# Sequence edits to a minibinder against an Alistipes lipocalin family protein

The target is a lipocalin family protein from Alistipes sp., possibly one domain of it: MKKIIAMLCCAAALTWAGCSDDDDTDKVDMSLLTGKWEVTKQYDGELDRWYENFGEASGFVQTIELRTDGTGTEKTIEIYQEQVYTYEYDFTYTVHGKTITMTYEEDEEYPSTGYIEKLTSDELVVASSYEGEDGRTYTDKEYFKRIG

The starting design is a 74-residue helical minibinder: MRRKGKEFRIMYAISAQAAEEAGLSREEARELFHRVRDAYEETVEGAGRSSRELVELLESLAPDIAEEILEAAR

The two are predicted to dock like this:
Amino acid sequence: MKKIIAMLCCAAALTWAGCSDDDDTDKVDMSLLTGKWEVTKQYDGELDRWYENFGEASGFVQTIELRTDGTGTEKTIEIYQEQVYTYEYDFTYTVHGKTITMTYEEDEEYPSTGYIEKLTSDELVVASSYEGEDGRTYTDKEYFKRIG
Amino acid sequence: MRRKGKEFRIMYAISAQAAEEAGLSREEARELFHRVRDAYEETVEGAGRSSRELVELLESLAPDIAEEILEAAR
């Protein structure tokens, strides 16, 4: 039977090929993912539209910090009438493969799930898919630059 | 990021576009965003609102507030 032969081949492979425990090739490098990230632009898939020009010069900044202990903080920073207004939203997160799930303290029933499409030392791109009211699937993208 | 954070980015971008079209100063543009955000929060009900509905509301709302800011500055 082909299944018995395949089991024997698998056992033979295990006896001579078991040199590495690190075979998760699609795993995110957590040393790259952790840190502080600032939103630079966003793609709205439902409208096929880009939103840009976020940052300190605009007076509107959004950031996330992803910590090694699985906690994080999202900040929205407004500069208005020469005052700085900071709004903080704490969350926990998990990563499975390239999927990141963020659960905010204020909204524990509705975690935010995204796919890490790009991760380098300087750039993070997260794609999120959802179903519109028309039953079609749309994908939004958030672009981040590292700030720490 | 959370849904409200994404909505704020859309609010900002549409407010910035309206500010540019109206010829607002940088400080007036920041005031426009602040007022658009406040007006949106007073108007919008719960979850389920589409990106299209959000943008349609904001594209109507932001130019009107920009005109108010210009009138107050005369």

The site is largely a face of target strands, mixing aromatic residues (Tyr51, Phe60, Tyr80) with acidic ones (Asp44, Glu74, Glu78). All structures are computed, and each edit's effect is inferred from prediction rather than measured. Every trial edits the parent, the best binder so far.

## Trial 1

The pair p.Tyr12Met/p.His34Ala is predicted to be strongly deleterious. In the parent, helix 1 Tyr12 rests against target Phe54, Ser58 and Phe60, and helix 2 His34 against target Tyr80. The variant cannot be placed reliably. Losing both rings may undermine the packing, but their contributions are not separable.

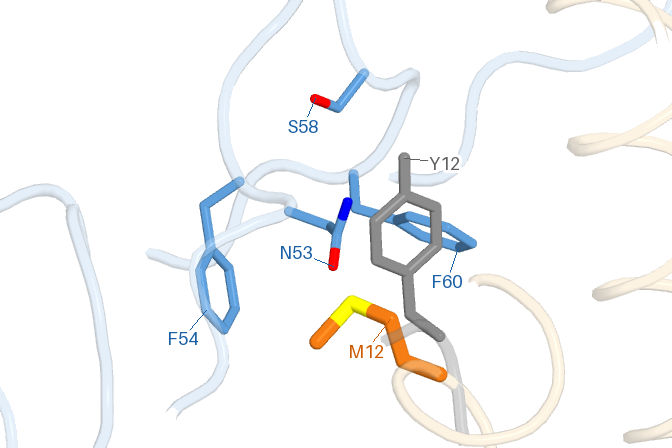
Edit p.Tyr12Met near target Phe54, Ser58 and Phe60, with the old side chain gray, the new orange and target residues blue. In every panel, a dashed line is a polar contact in that particular model; a bond that most other predictions lack is treated as absent in the text.

## Trial 2

Predicted binding is reduced by p.Arg9His/p.Arg30Trp/p.Ser51Arg. In helix 1, His9 lacks arginine's salt bridge to target Glu142 and hydrogen bonds to target Gln42 and Gln62. In helix 2, Trp30 trades a hydrogen bond to the target Ala57 backbone for packing around target Tyr80. Helix 3 Arg51 gains salt bridges to target Asp44 and Asp140. No edit can be blamed individually.

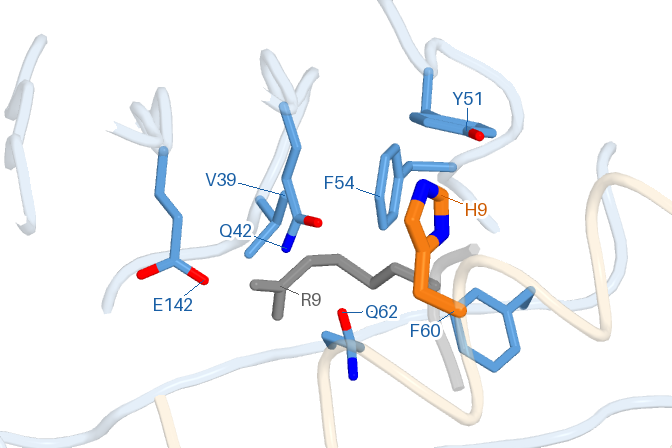
Edit p.Arg9His with target Gln42, Phe54, Phe60, Gln62 and Glu142.

## Trial 3

The edit p.Arg37Lys gives a predicted gain and is carried forward. Lysine preserves this helix 2 position's salt bridge to target Glu78, and additionally packs against and hydrogen-bonds to target Tyr87, which binder Phe8 now also reaches. The slimmer cation may fit better here.

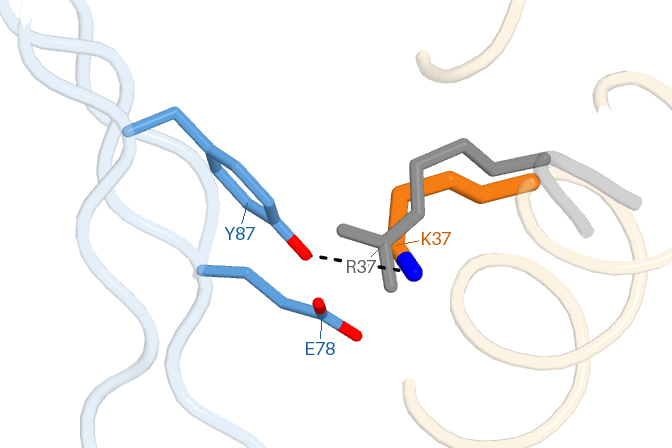
Edit p.Arg37Lys with target Glu78 and Tyr87.

## Trial 4

A large predicted loss follows p.Phe8Gly/p.Glu53Tyr. Helix 1 Phe8 lies against target Phe60, Thr76 and Tyr87; glycine only grazes Phe60, and the binder shifts. Helix 3 Tyr53 removes a like-charge pairing with target Glu133 but finds no stable partner. Glycine's missing ring and poor helix propensity are plausible, unisolated causes.

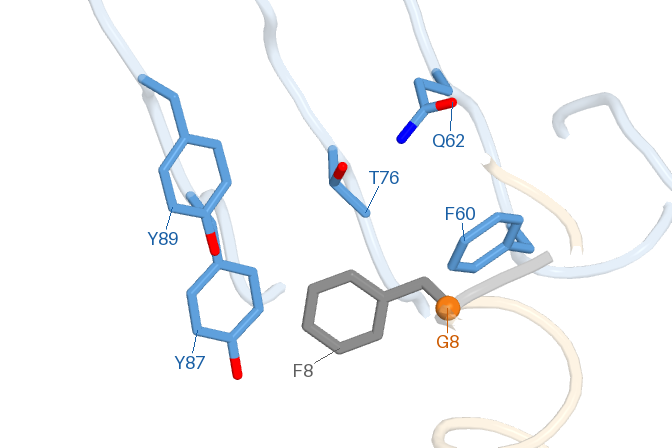
Edit p.Phe8Gly with target Phe60, Thr76 and Tyr87.

## Trial 5

With p.Arg9Glu/p.Ile10Leu/p.Glu27Gln, predicted binding is greatly reduced, and no dependable pose emerges. Glu9 would put negative charge where arginine pairs with target Glu142, possibly causing repulsion. However, Leu10 also reshapes a side chain that packs against target Tyr51. The replaced helix 2 Glu27 only brushes target Gln81.

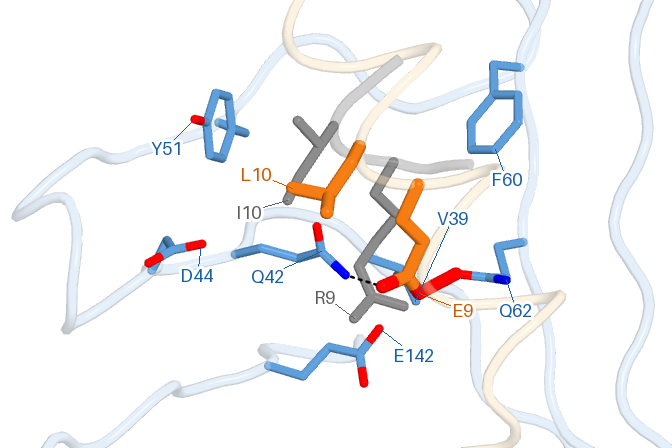
Edits p.Arg9Glu/p.Ile10Leu with target Gln42, Tyr51, Gln62 and Glu142.

## Trial 6

The edit p.His34Phe is predicted to be deleterious. Both rings pack against target Glu78, Tyr80 and Tyr85, but only histidine can hydrogen-bond to Glu78. Binder Phe8 also loses contact with target Thr76 and Tyr87. A polar ring may suit this acidic neighborhood better.

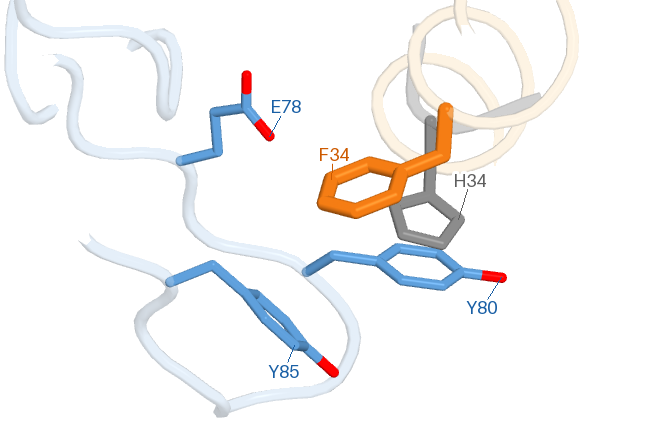
Edit p.His34Phe with target Glu78, Tyr80 and Tyr85.

## Trial 7

For p.Glu59Phe, the predicted loss is large. Helix 3 Glu59 forms a salt bridge with target Arg49, whereas phenylalanine makes no lasting target contact. Giving up the charge pair without compensating packing is a likely cause.

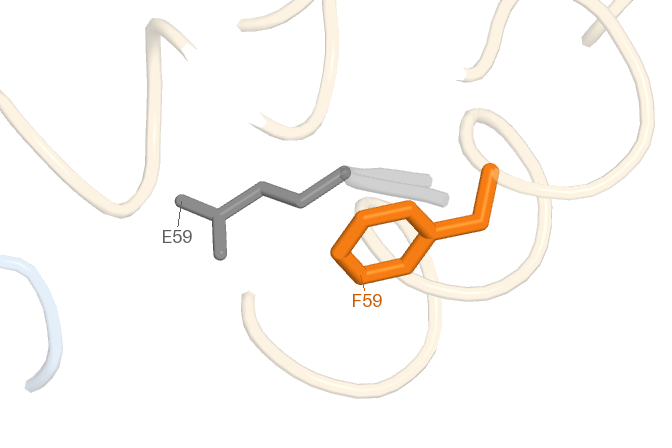
Edit p.Glu59Phe, with the old binder laid onto the new pose and no target residue close enough to draw.

## Trial 8

Together, p.Glu27Phe/p.Glu31Ile reduce predicted binding. In helix 2, Phe27 packs against target Gln81, which glutamate scarcely reaches, while Ile31 loses glutamate's packing against target Tyr80. Making both positions hydrophobic apparently brings too little new contact in return.

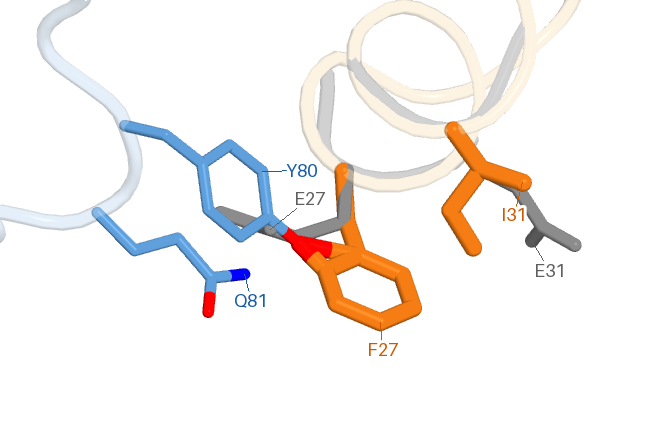
Edits p.Glu27Phe/p.Glu31Ile with target Tyr80 and Gln81, the old binder laid onto the new pose.

## Trial 9

The combination p.Gly48Asp/p.Ser51Arg/p.Glu59Asp is predicted to be beneficial and becomes the parent. Ser51 hydrogen-bonds to target Asp44 and touches target Leu47; the longer, cationic Arg51 forms salt bridges with target Asp44 and Asp140 and packs against target Tyr130. Asp59 retains the bridge to target Arg49, and loop position 48 has no stable target contact before or after.

Arg51 is a plausible contributor, but it is never tested alone and also appears in the loss of trial 2.

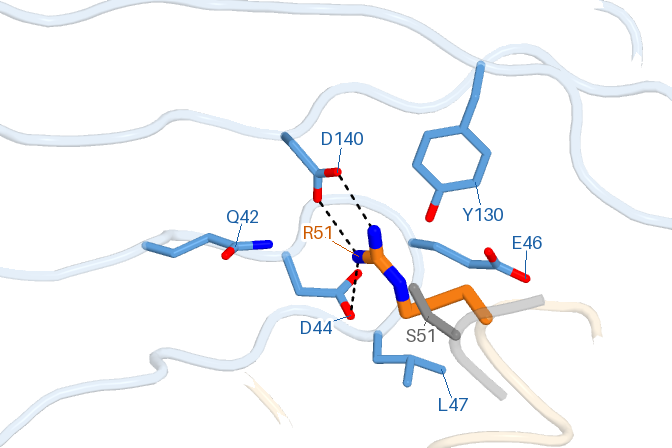
Edit p.Ser51Arg with target Asp44, Leu47, Tyr130 and Asp140.

## Trial 10

Predicted binding is improved by p.Tyr12Phe/p.Arg49Leu, and both edits are kept. Phe12 gives up tyrosine's hydrogen bonds to target Ser58 but still packs against target Phe54, Ser58 and Phe60, suggesting that the hydroxyl is dispensable. Binder loop position 49 holds no steady target contact with either residue. Binder Ile14 newly meets target Tyr51, though the gain cannot be assigned to either edit.

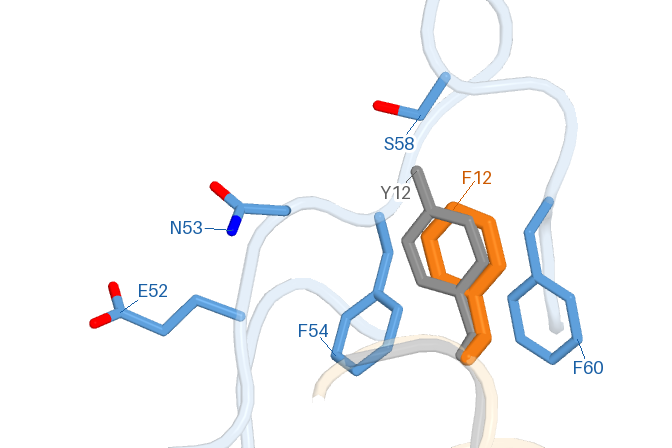
Edit p.Tyr12Phe with target Phe54, Ser58 and Phe60.

## Trial 11

The set p.Arg2Ser/p.Ile10Val/p.Glu27Asp yields a predicted loss. In the N-terminal loop, Ser2 keeps backbone hydrogen bonds to target Glu74 and Tyr104 but lacks arginine's salt bridges to target Glu74 and Glu106. The shorter Val10 no longer packs against target Tyr51. Position 27 has no stable partner either way.

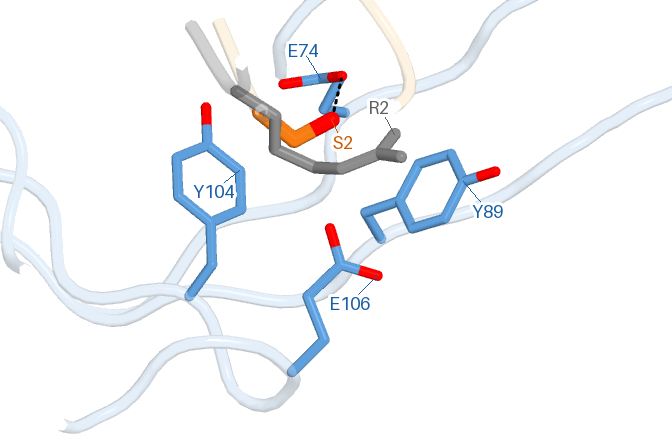
Edit p.Arg2Ser with target Glu74, Tyr89, Tyr104 and Glu106.

## Trial 12

The edit p.Arg26Gln is predicted to be neutral and is not kept. Helix 2 Arg26 only grazes target Ala57, whereas glutamine hydrogen-bonds to its backbone. This peripheral bond apparently adds little.

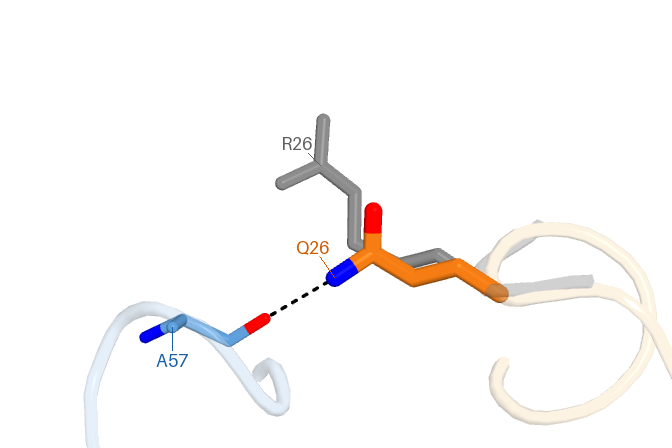
Edit p.Arg26Gln with target Ala57.

## Trial 13

On its own, p.Arg2Ser is predicted to be deleterious. Serine hydrogen-bonds to target Glu74 and still touches target Tyr89 and Tyr104, but the salt bridges to target Glu74 and Glu106 disappear. This acidic patch seems to prefer a long cation, and the edit could by itself account for trial 11.

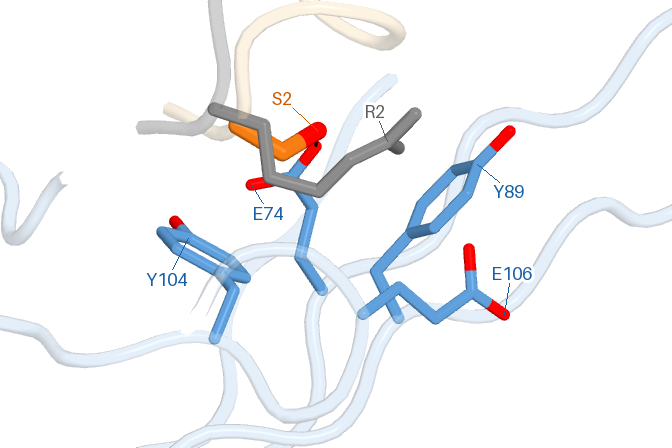
Edit p.Arg2Ser with target Glu74, Tyr89, Tyr104 and Glu106.

## Trial 14

Predicted binding falls with p.Arg2Ser/p.Ala13Ser/p.Ala47Arg. Ser2 again forfeits the salt bridges. In helix 1, the more polar Ser13 keeps alanine's contact with target Tyr51 but loses target Phe54. Loop position 47 has no lasting partner with either side chain. Since p.Arg2Ser suffices for a loss, the other edits' effects remain unclear.

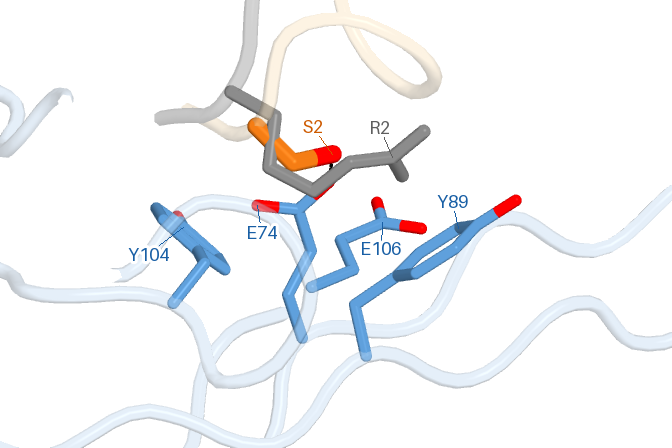
Edit p.Arg2Ser with target Glu74, Tyr89, Tyr104 and Glu106.

## Trial 15

With p.Arg9Ala, predicted binding is essentially unchanged, and the parent stays. Alanine still touches target Phe54 and Phe60 but loses the salt bridge to target Glu142 and the hydrogen bonds to target Gln42 and Gln62. The contacts do not explain this tolerance, which cautions against attributing trials 2 and 5 simply to losing arginine.

Binder Met1 loses contact with target Ile64, Ser112 and Phe144, as it does with Ser2, so those changes probably do not explain the Ser2 losses.

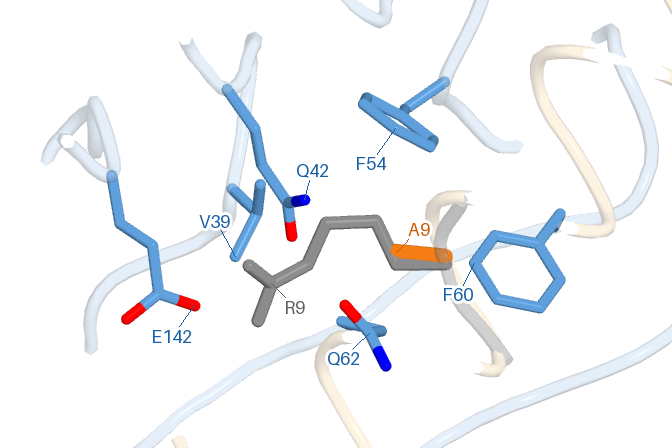
Edit p.Arg9Ala with target Gln42, Phe54, Phe60, Gln62 and Glu142.

## Trial 16

A predicted loss accompanies p.Gln17Asp. Helix 1 Gln17 only skims target Arg49 and Asn53, and aspartate only skims Arg49, so direct contacts explain little. Aspartate's low helix propensity, or its charge near an acidic target, may contribute.

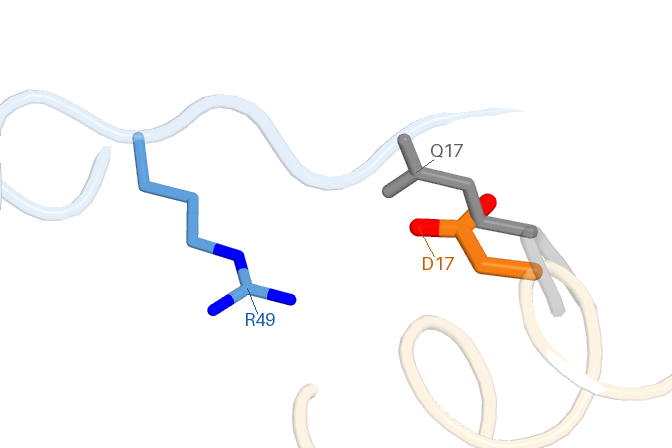
Edit p.Gln17Asp with target Arg49.

## Trial 17

The combination p.Arg9Ala/p.Arg30Met/p.Ala47Arg is predicted to be neutral and is not adopted. Ala9 again sheds arginine's polar contacts, now packing only against target Phe54. Met30 exchanges the hydrogen bond to the target Ala57 backbone for packing against target Gly59 and Tyr80. Arg47 finds no stable partner. Neither of the replaced arginines appears essential in this parent.

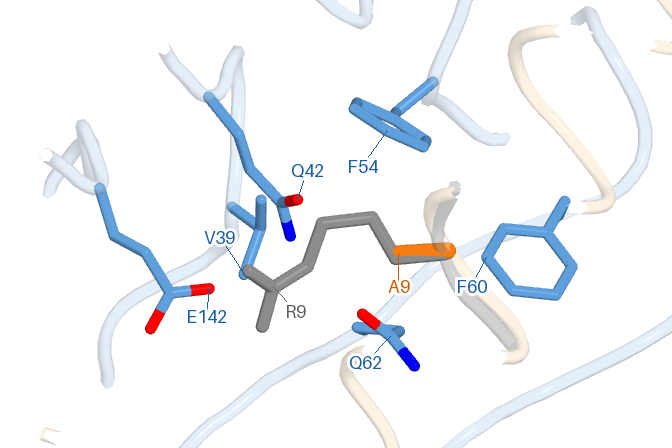
Edit p.Arg9Ala with target Gln42, Phe54, Phe60, Gln62 and Glu142.

## Final design and target preferences

The best design comes from trial 10 and carries p.Tyr12Phe/p.Arg37Lys/p.Gly48Asp/p.Arg49Leu/p.Ser51Arg/p.Glu59Asp. Its interface is confidently modelled, and predicted binding is greatly improved over the start.

Final sequence: MRRKGKEFRIMFAISAQAAEEAGLSREEARELFHRVKDAYEETVEGADLSRRELVELLDSLAPDIAEEILEAAR

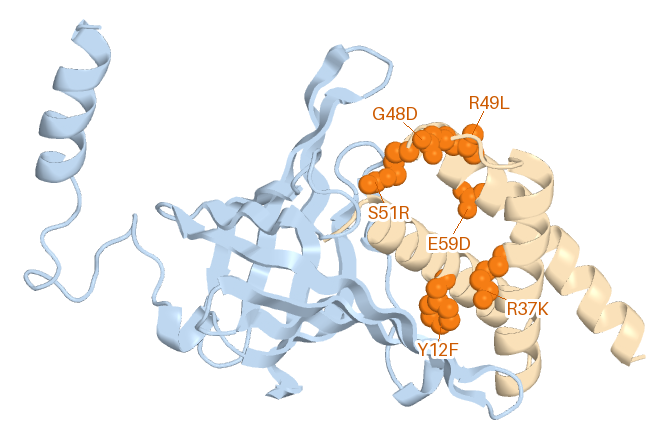
The final complex, with the target pale blue, the binder pale orange and side chains that differ from the start as orange spheres.

The predictions favor complementary charges around an aromatic core. Single edits support binder Arg2 beside target Glu74 and Glu106, Lys37 beside target Glu78 and Tyr87, a polar His34 near target Tyr80, and an acid at position 59 facing target Arg49. Combined edits suggest, less firmly, aromatic rings at binder positions 8 and 12 against target Phe60, and Arg51 reaching target Asp44 and Asp140.

Binder position 9 tolerates alanine despite arginine's extensive contacts, and position 26 tolerates glutamine. The predictions disfavor serine at binder position 2, aspartate at 17 and phenylalanine at 34 or 59. Glycine at 8, glutamate at 9 and methionine at 12 also warrant caution, though each appears only alongside other edits.